# Editing a nanobody against a VbhA antitoxin domain protein

The starting design was a nanobody (VHH) modelled against a largely helical surface of an antitoxin VbhA domain-containing protein from Alphaproteobacteria.

Target sequence: MPPTPRPAISNEERSRREQEVGFARGSVHFKGGVLSEAVEQLSARYVGGEIDSDELTAAILVAESTRTTAITR

Starting design: QLQLVESGGGLVQAGGSLRLSCTASGSSDVMGWFRQGPGKEREFVASIRWSTGRTYYVDSVKGRFTISRDNAKNTLYLQMNSLKSEDTAVYYCAASDSKIPFGMDHWGKGTRVTVSS

The two are predicted to dock like this:
């Protein structure tokens, strides 16, 4: 188990982040897409407090830039 | 419906500079530039979060390109310096409806940049 303790975000903030990611995932699903495993892993790091929203956003945009056209159904 | 209109593309010699503009009809917190070169897939270039001013760049353009926004004009800019032939592409302005964009929701039609040697 590779525990790198990070400064904890509050339980309230973790819940807010989980709801935020869930809403955004739902939007993708309504448009006929699905999040890749890589994006789901990045989202989990955000919910867990490992990265902030700007870091998450940049990583997603880089990872998913070419898929935007391919995943619209 | 948020509309994005790019301008500023053109033909420029290698080593030269161009500034692209993107005028938006409404507001969005996350905006950015993407590009698609001949025979290539579209790729991320740069993004900005308006509320924080935080910017991100793909490694190939770091130190050469600067993304910025003029709130009064509701305009996003991409200053491109030290241009190289591999920067030849159609550049697209994009914006998200979400604070966490799992993709961009609005796209401009693009502006063509050709870098000649």
């Amino acid at each position: 188990m590779p525990p790198t303790p990070r400064p904890a975000i509050s339980n309230e903030e973790r819940s807010r982040r989980e709801q935020e990611v869930g809403f955004a995932r739902g939007s993708v699903h309504f448009k006929g897409g699905v999040l890749s495993e890589a994006v789901e892993q990045l989202s989990a790091r955000y919910v867990g407090g490992e990265i902030d929203s700007d870091e998450l956003t940049a990583a997603i945009l880089v990872a998913e830039s070419t898929r935007t056209t391919a995943i619209t159904r | 419906q948020l509309q994005l209109v790019e301008s500023g593309g053109g033909l420029v010699q290698a080593g030269g500079s161009l500034r692209l503009s993107c005028t938006a009809s409404g507001s969005s917190d996350v905006m950015g530039w993407f590009r698609q070169g001949p025979g290539k897939e579209r790729e991320f270039v740069a993004s900005i979060r308006w509320s924080t001013g935080r910017t991100y760049y793909v490694d190939s353009v770091k130190g050469r390109f600067t993304i910025s926004r003029d709130n009064a004009k509701n305009t996003l800019y991409l200053q491109m310096n030290s241009l190289k032939s591999e920067d030849t592409a159609v550049y697209y302005c994009a914006a998200s409806d979400s604070k966490i964009p799992f993709g961009m929701d609005h796209w401009g039609k693009g502006t063509r940049v050709t870098v000649s040697s």

The binder's Ile100, Pro101 and Phe102 lay on a mostly nonpolar patch, while its Arg49 and Arg54 paired with target Asp54. Numbering is sequential along each chain and follows no antibody scheme. All structures and outcomes here were computed, and none was measured.

## Step 1: Arg99, Tyr101 and Leu102

The binder received arginine in place of Lys99, tyrosine in place of Pro101 and leucine in place of Phe102. Lys99 had grazed the target, Pro101 had rested on target Thr57 and Leu61, and Phe102 had covered a patch including Ala24, Leu35 and Val39.

The edits were predicted to strengthen binding greatly and became the baseline. Tyr101 kept the proline's contacts, reached target Ile60 and hydrogen-bonded to Glu64, which may have outweighed the smaller footprint of Leu102. Arg99 had no stable partner.

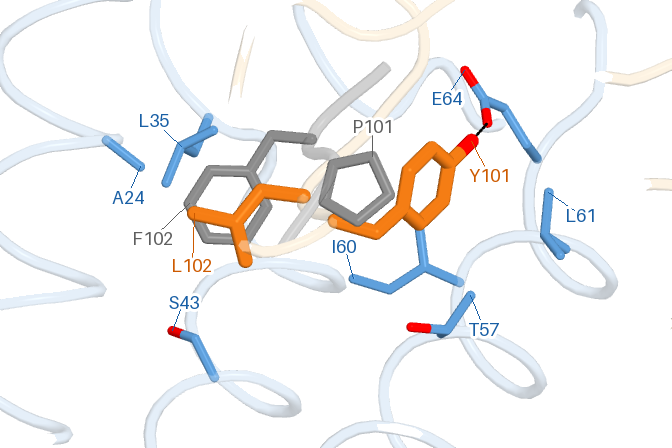
Leu102 and Tyr101 (orange) replace the old side chains (gray) near target Leu35, Ile60 and Glu64 (blue). Here and below, any dashes link polar atoms that lie close in one sampled model; only those that persist from model to model count as bonds in the text.

## Step 2: Serine at 101

Serine in place of Tyr101 removed the ring lying on target Thr57, Ile60 and Leu61. The model estimated that this sharply diminished binding. Serine touched only Thr57, suggesting that the ring's packing, its bond to Glu64, or both mattered.

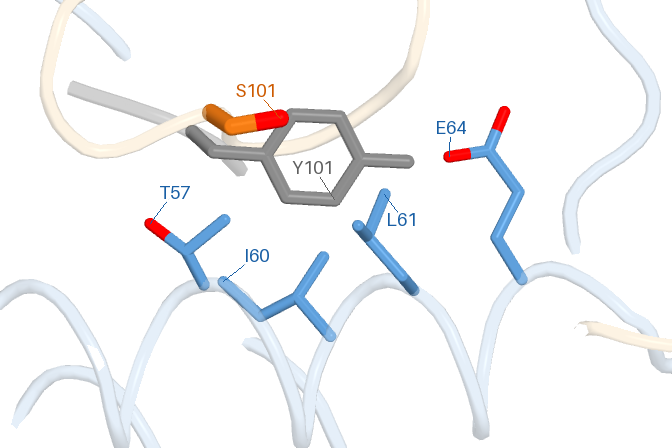
Serine in place of Tyr101, beside target Thr57, Ile60, Leu61 and Glu64.

## Step 3: His54, Val56 and Tyr105

This step put histidine in place of Arg54, valine in place of Tyr56 and tyrosine in place of Asp105. The first two had bonded to target Asp54, and the third to Arg73. The variant was dropped, with far worse predicted binding. Packing on target Asp54, Ala58 and Val28 apparently could not replace those polar bonds.

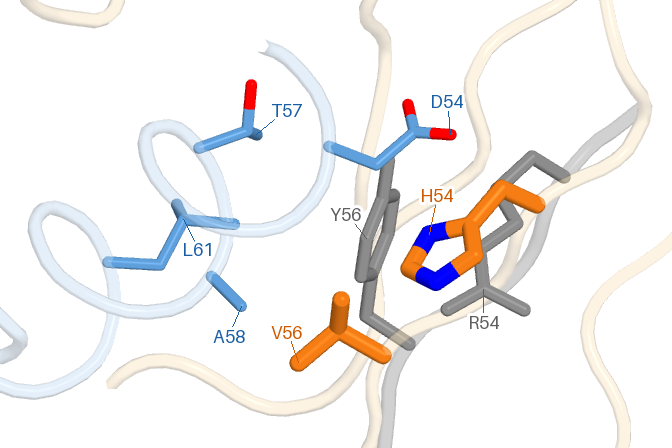
The Val56 and His54 edits, near target Asp54 and Ala58.

## Step 4: Gln49, Met98 and Val101

Glutamine went in place of Arg49, methionine in place of Ser98 and valine in place of Tyr101. Arg49 had hydrogen-bonded to target Thr57 and Tyr101 to Glu64, while Ser98 had brushed Ala24. Binding was expected to weaken greatly. No reliable pose emerged, though losing Tyr101 was a plausible contributor.

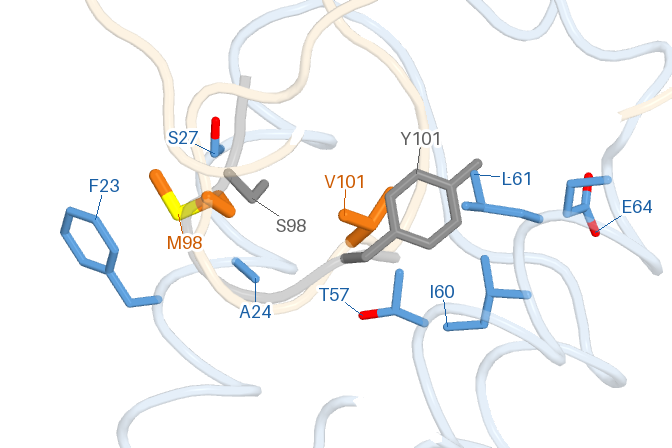
The Val101 and Met98 edits, with target Ala24, Thr57 and Glu64.

## Step 5: Phenylalanine at 98

Phenylalanine in place of Ser98 enlarged a side chain that scarcely reached target Ala24. The model estimated that binding diminished. The ring lay against target Phe23, Ala24 and Ser27, added contacts that did not explain the loss.

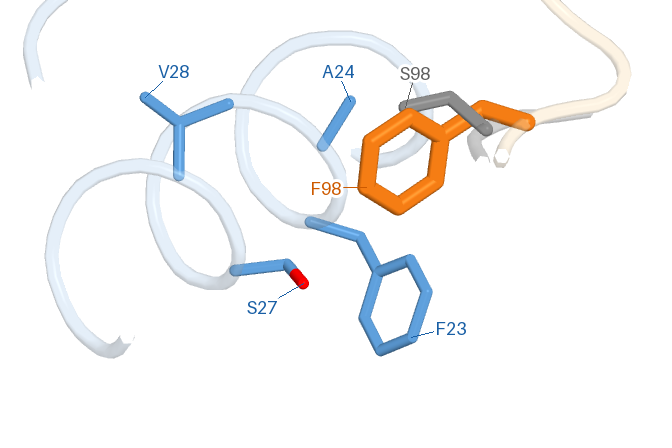
Phenylalanine in place of Ser98, beside target Phe23, Ala24 and Ser27.

## Step 6: Phe98, Pro101 and Phe102

Phenylalanine in place of Ser98, near target Ala24, was combined with proline in place of Tyr101 and phenylalanine in place of Leu102. Tyr101 had bonded to target Glu64, and Leu102 had touched Leu35 and Val39. The variant was discarded as a far worse predicted binder. Both phenylalanines added packing, but Pro101 met only target Thr57, probably a costly exchange.

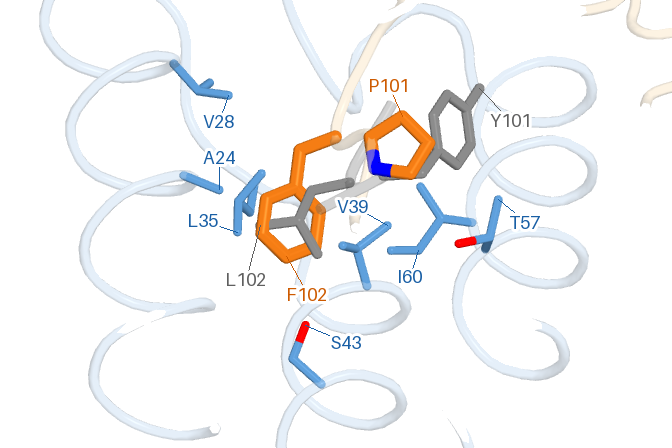
The Phe102 and Pro101 edits, near target Leu35, Val39 and Thr57.

## Step 7: Gln54, Gly101 and Tyr102

Glutamine in place of Arg54, glycine in place of Tyr101 and tyrosine in place of Leu102 changed partners of target Asp54, Glu64 and Leu35, respectively. The prediction was weaker binding. Gln54 formed no salt bridge and Gly101 made little contact. Tyr102, however, reached target Ile60 and hydrogen-bonded to Ser43, perhaps compensating in part.

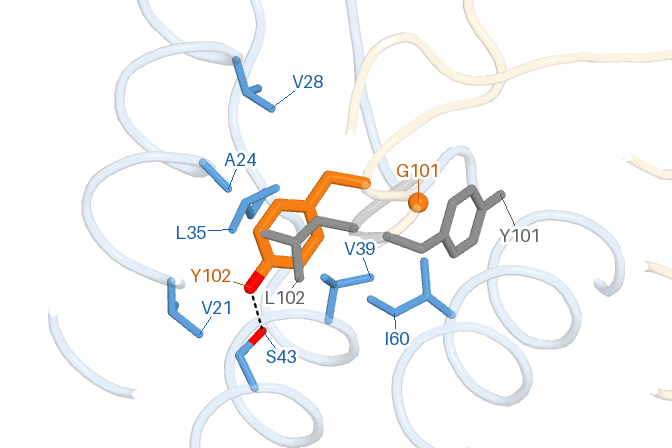
The Tyr102 and Gly101 edits, near target Leu35, Ser43 and Ile60.

## Step 8: Leucine at 105

Leucine in place of Asp105 removed the charge paired with target Arg73. The model estimated a steep fall in binding and could not place the variant reliably. The carboxylate may have anchored the binder's loop or supported its shape.

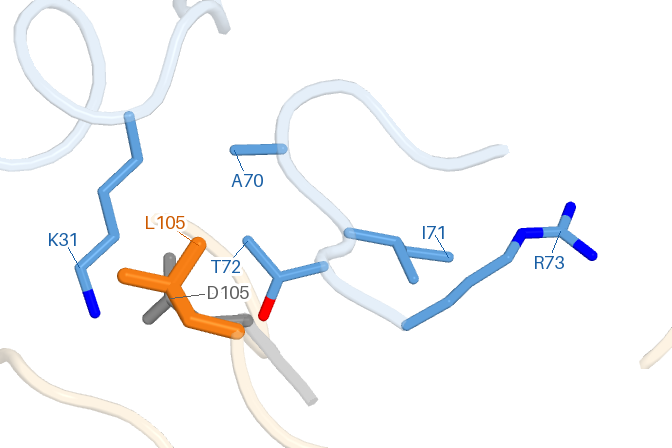
Leucine in place of Asp105, with target Lys31 and Arg73.

## Step 9: Tyr54, Trp97 and Asn100

The edits were tyrosine in place of Arg54, tryptophan in place of Asp97 and asparagine in place of Ile100. The charged residues had paired with target Asp54 and Lys31, and Ile100 had sat against Glu20, Tyr46 and Leu56. The variant was dropped, its computed binding far worse. The pose moved, and although Tyr54 touched target Asp54, neither Trp97 nor Asn100 held a partner. Lost charge pairing and packing probably both contributed.

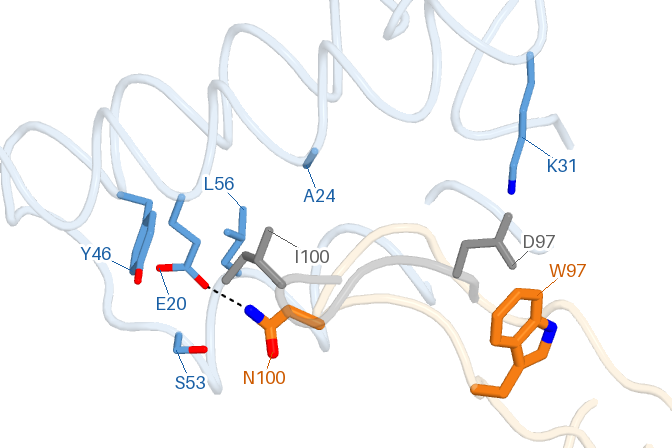
The Asn100 and Trp97 edits, with target Lys31, Tyr46 and Leu56.

## Step 10: His56, Asn101 and His103

Histidine went in place of both Tyr56 and Gly103, and asparagine in place of Tyr101. Both tyrosines had lain on target Thr57 and Leu61, while Gly103 had skimmed Glu64 and Ala70. Much weaker binding was predicted. There was no dependable pose, so lost aromatic packing remained only a possible cause.

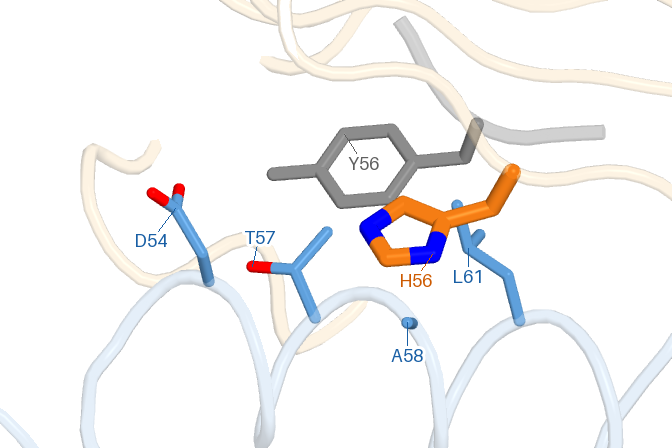
Histidine in place of Tyr56, with target Asp54, Thr57 and Leu61.

## Step 11: Tyrosine at 29

Tyrosine in place of Asp29 changed a position without lasting target contact. The model estimated that this boosted binding, and the variant became the baseline.

Tyr29 also lacked a partner, so the effect was presumably indirect. Binder Phe44 gained packing and a backbone-to-backbone hydrogen bond with target Glu64, and binder Val58 reached target Ser65. Meanwhile, binder Arg49 and Tyr56 lost their hydrogen bonds to the target.

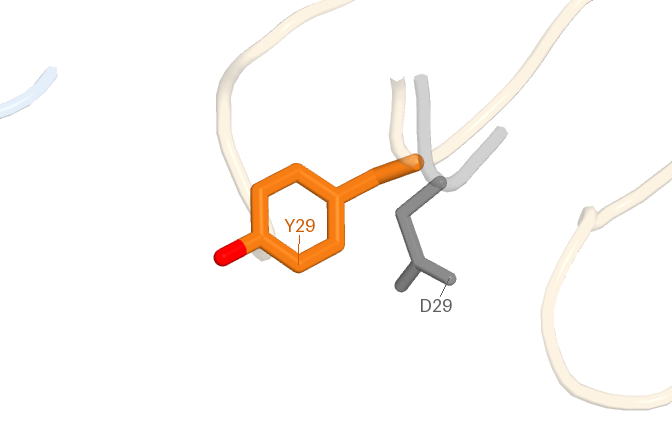
Tyrosine in place of Asp29, with no target residue close enough to draw.

## Step 12: Alanine at 28

Alanine in place of Ser28 removed a hydroxyl with no regular target partner. The variant showed no clear predicted gain or loss and was not kept. Alanine likewise held no contact, which probably explained the indifference.

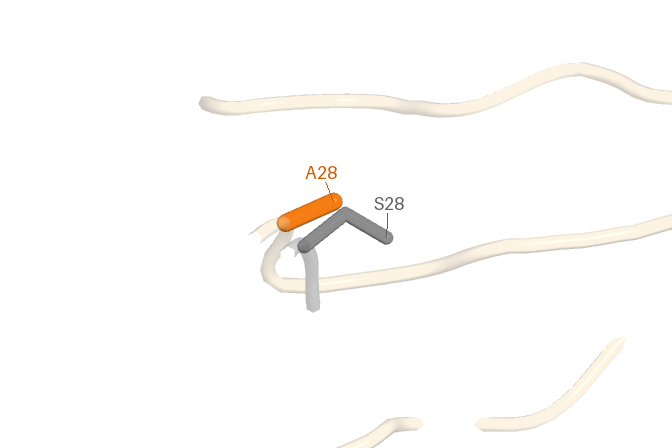
Alanine in place of Ser28, with no target residue within drawing range.

## Step 13: Ala28, Thr97 and Phe98

Alanine in place of Ser28 returned alongside threonine in place of Asp97, the partner of target Lys31, and phenylalanine in place of Ser98, near target Ala24. Binding was expected to weaken markedly. Phe98 touched target Ala24 and Ser27, but Thr97 lost the salt bridge and binder Phe44 its backbone bond. These losses may have compounded the cost of Phe98 seen earlier.

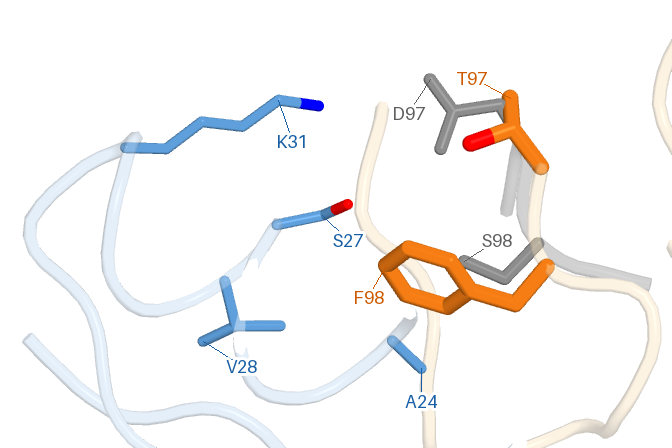
The Phe98 and Thr97 edits, with target Ala24, Ser27 and Lys31.

## Step 14: Ile99, Val100 and Glu103

This step put isoleucine in place of Arg99, valine in place of Ile100 and glutamate in place of Gly103. In this baseline, Arg99 had paired with target Glu20, Ile100 had touched Tyr46 and Leu56, and Gly103 had grazed Glu64. Estimated binding fell sharply, and the pose was uncertain. Repulsion between Glu103 and target Glu64 was one possible cause.

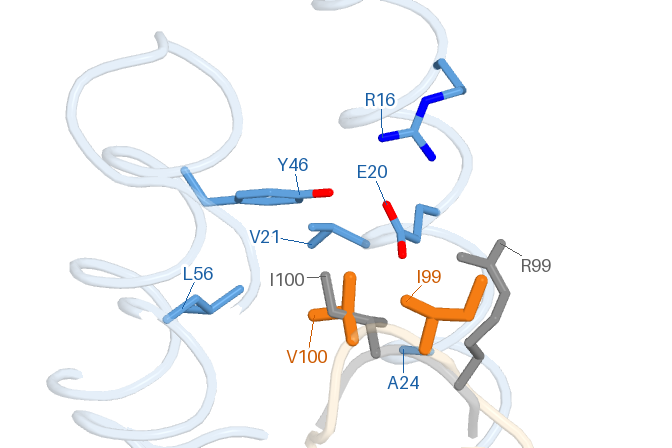
The Val100 and Ile99 edits, with target Glu20, Tyr46 and Leu56.

## Step 15: Pro99, Ile101 and Phe102

Proline in place of Arg99, isoleucine in place of Tyr101 and phenylalanine in place of Leu102 altered partners of target Glu20, Glu64 and Leu35, respectively. The variant was set aside, predicted to bind far worse. Phe102 packed more broadly, but the binder shifted and its positions 34, 44 and 101 all left target Glu64, a likely source of the loss.

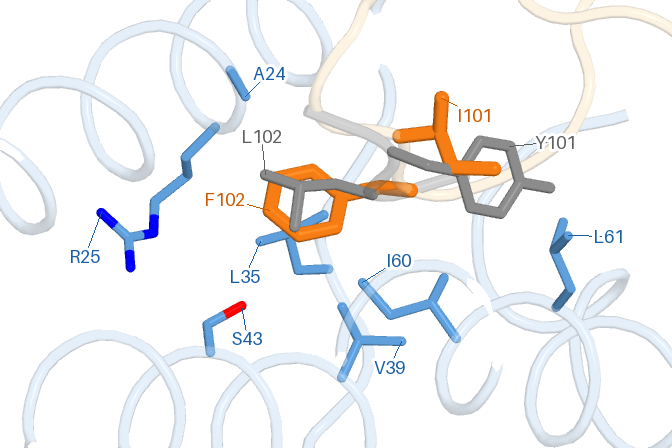
The Phe102 and Ile101 edits, near target Leu35, Val39 and Leu61.

## Step 16: Arg56, Phe100 and Phe102

Arginine went in place of Tyr56, which had touched target Leu61, and phenylalanine in place of both Ile100 and Leu102, which had met target Leu56 and Leu35. The prediction was much weaker binding. The model settled on no pose, perhaps because the added rings crowded the interface.

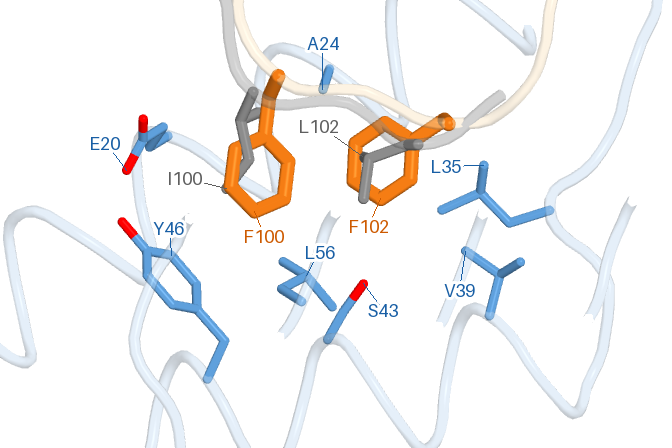
The Phe102 and Phe100 edits, with target Leu35, Val39 and Tyr46.

## Step 17: Tyr100, Gln102 and Leu103

Tyrosine in place of Ile100, glutamine in place of Leu102 and leucine in place of Gly103 changed the stretch facing target Tyr46, Leu35 and Ala70. The model estimated greatly diminished binding, without a trustworthy pose. Polar glutamine may have suited the nonpolar patch poorly, or the larger neighbours may not have fitted.

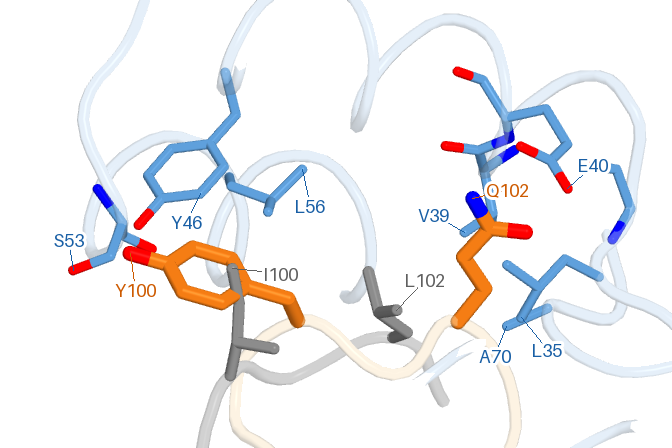
The Gln102 and Tyr100 edits, laid onto the baseline pose near target Leu35, Val39 and Tyr46.

## Step 18: Isoleucine at 30

Isoleucine in place of Val30 lengthened a side chain with no consistent target contact in the baseline. The variant was dropped for worse predicted binding. Ile30 only brushed target Thr57. Binder Arg49 and Tyr56 regained hydrogen bonds while Phe44 lost its bond to target Glu64, possibly an unfavorable trade.

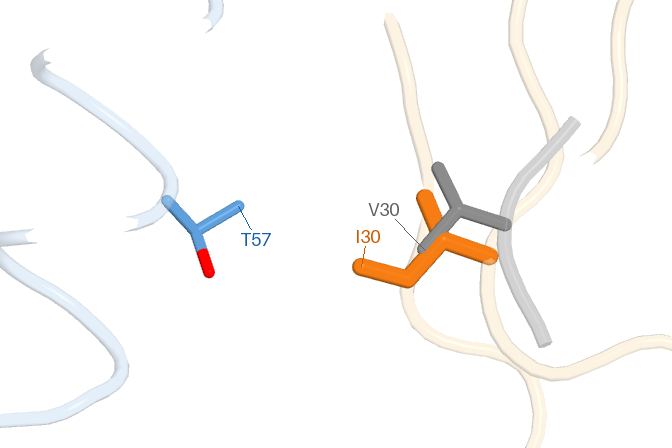
Isoleucine in place of Val30, beside target Thr57.

## The design with Tyr29, Arg99, Tyr101 and Leu102

The best design combined the edits of steps 1 and 11. Its predicted binding was far better than the start's, and its interface was modelled with moderate confidence.

Final design: QLQLVESGGGLVQAGGSLRLSCTASGSSYVMGWFRQGPGKEREFVASIRWSTGRTYYVDSVKGRFTISRDNAKNTLYLQMNSLKSEDTAVYYCAASDSRIYLGMDHWGKGTRVTVSS

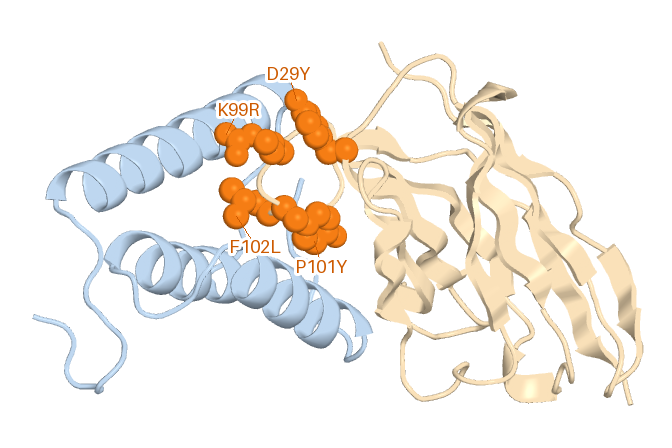
The whole complex, with the target pale blue, the binder pale orange and the changed side chains as orange spheres.

## What the predictions favored

The predictions favored tyrosine at binder position 101, lying across target Thr57, Ile60 and Leu61 and hydrogen-bonding to Glu64. Binder Phe34, Phe44, Tyr56 and Val58 lined the same helix. Medium-sized aliphatic residues flanked the tyrosine, with Ile100 on target Tyr46 and Leu56, and Leu102 on target Leu35 and Val39. Binder Arg54, Asp97 and Arg99 complemented target Asp54, Lys31 and Glu20, although Arg99 also lay near the like-charged Arg16. These aliphatic and charged positions were only edited in groups, so their individual roles remained inferences.

Single edits supported Tyr101, Tyr29 and Asp105, though the last two held no steady contact in the final model. The predictions disfavored shrinking Tyr101, leucine at 105, phenylalanine at 98, isoleucine at 30, and combinations that removed salt bridges. Extra packing alone did not reliably improve predicted binding.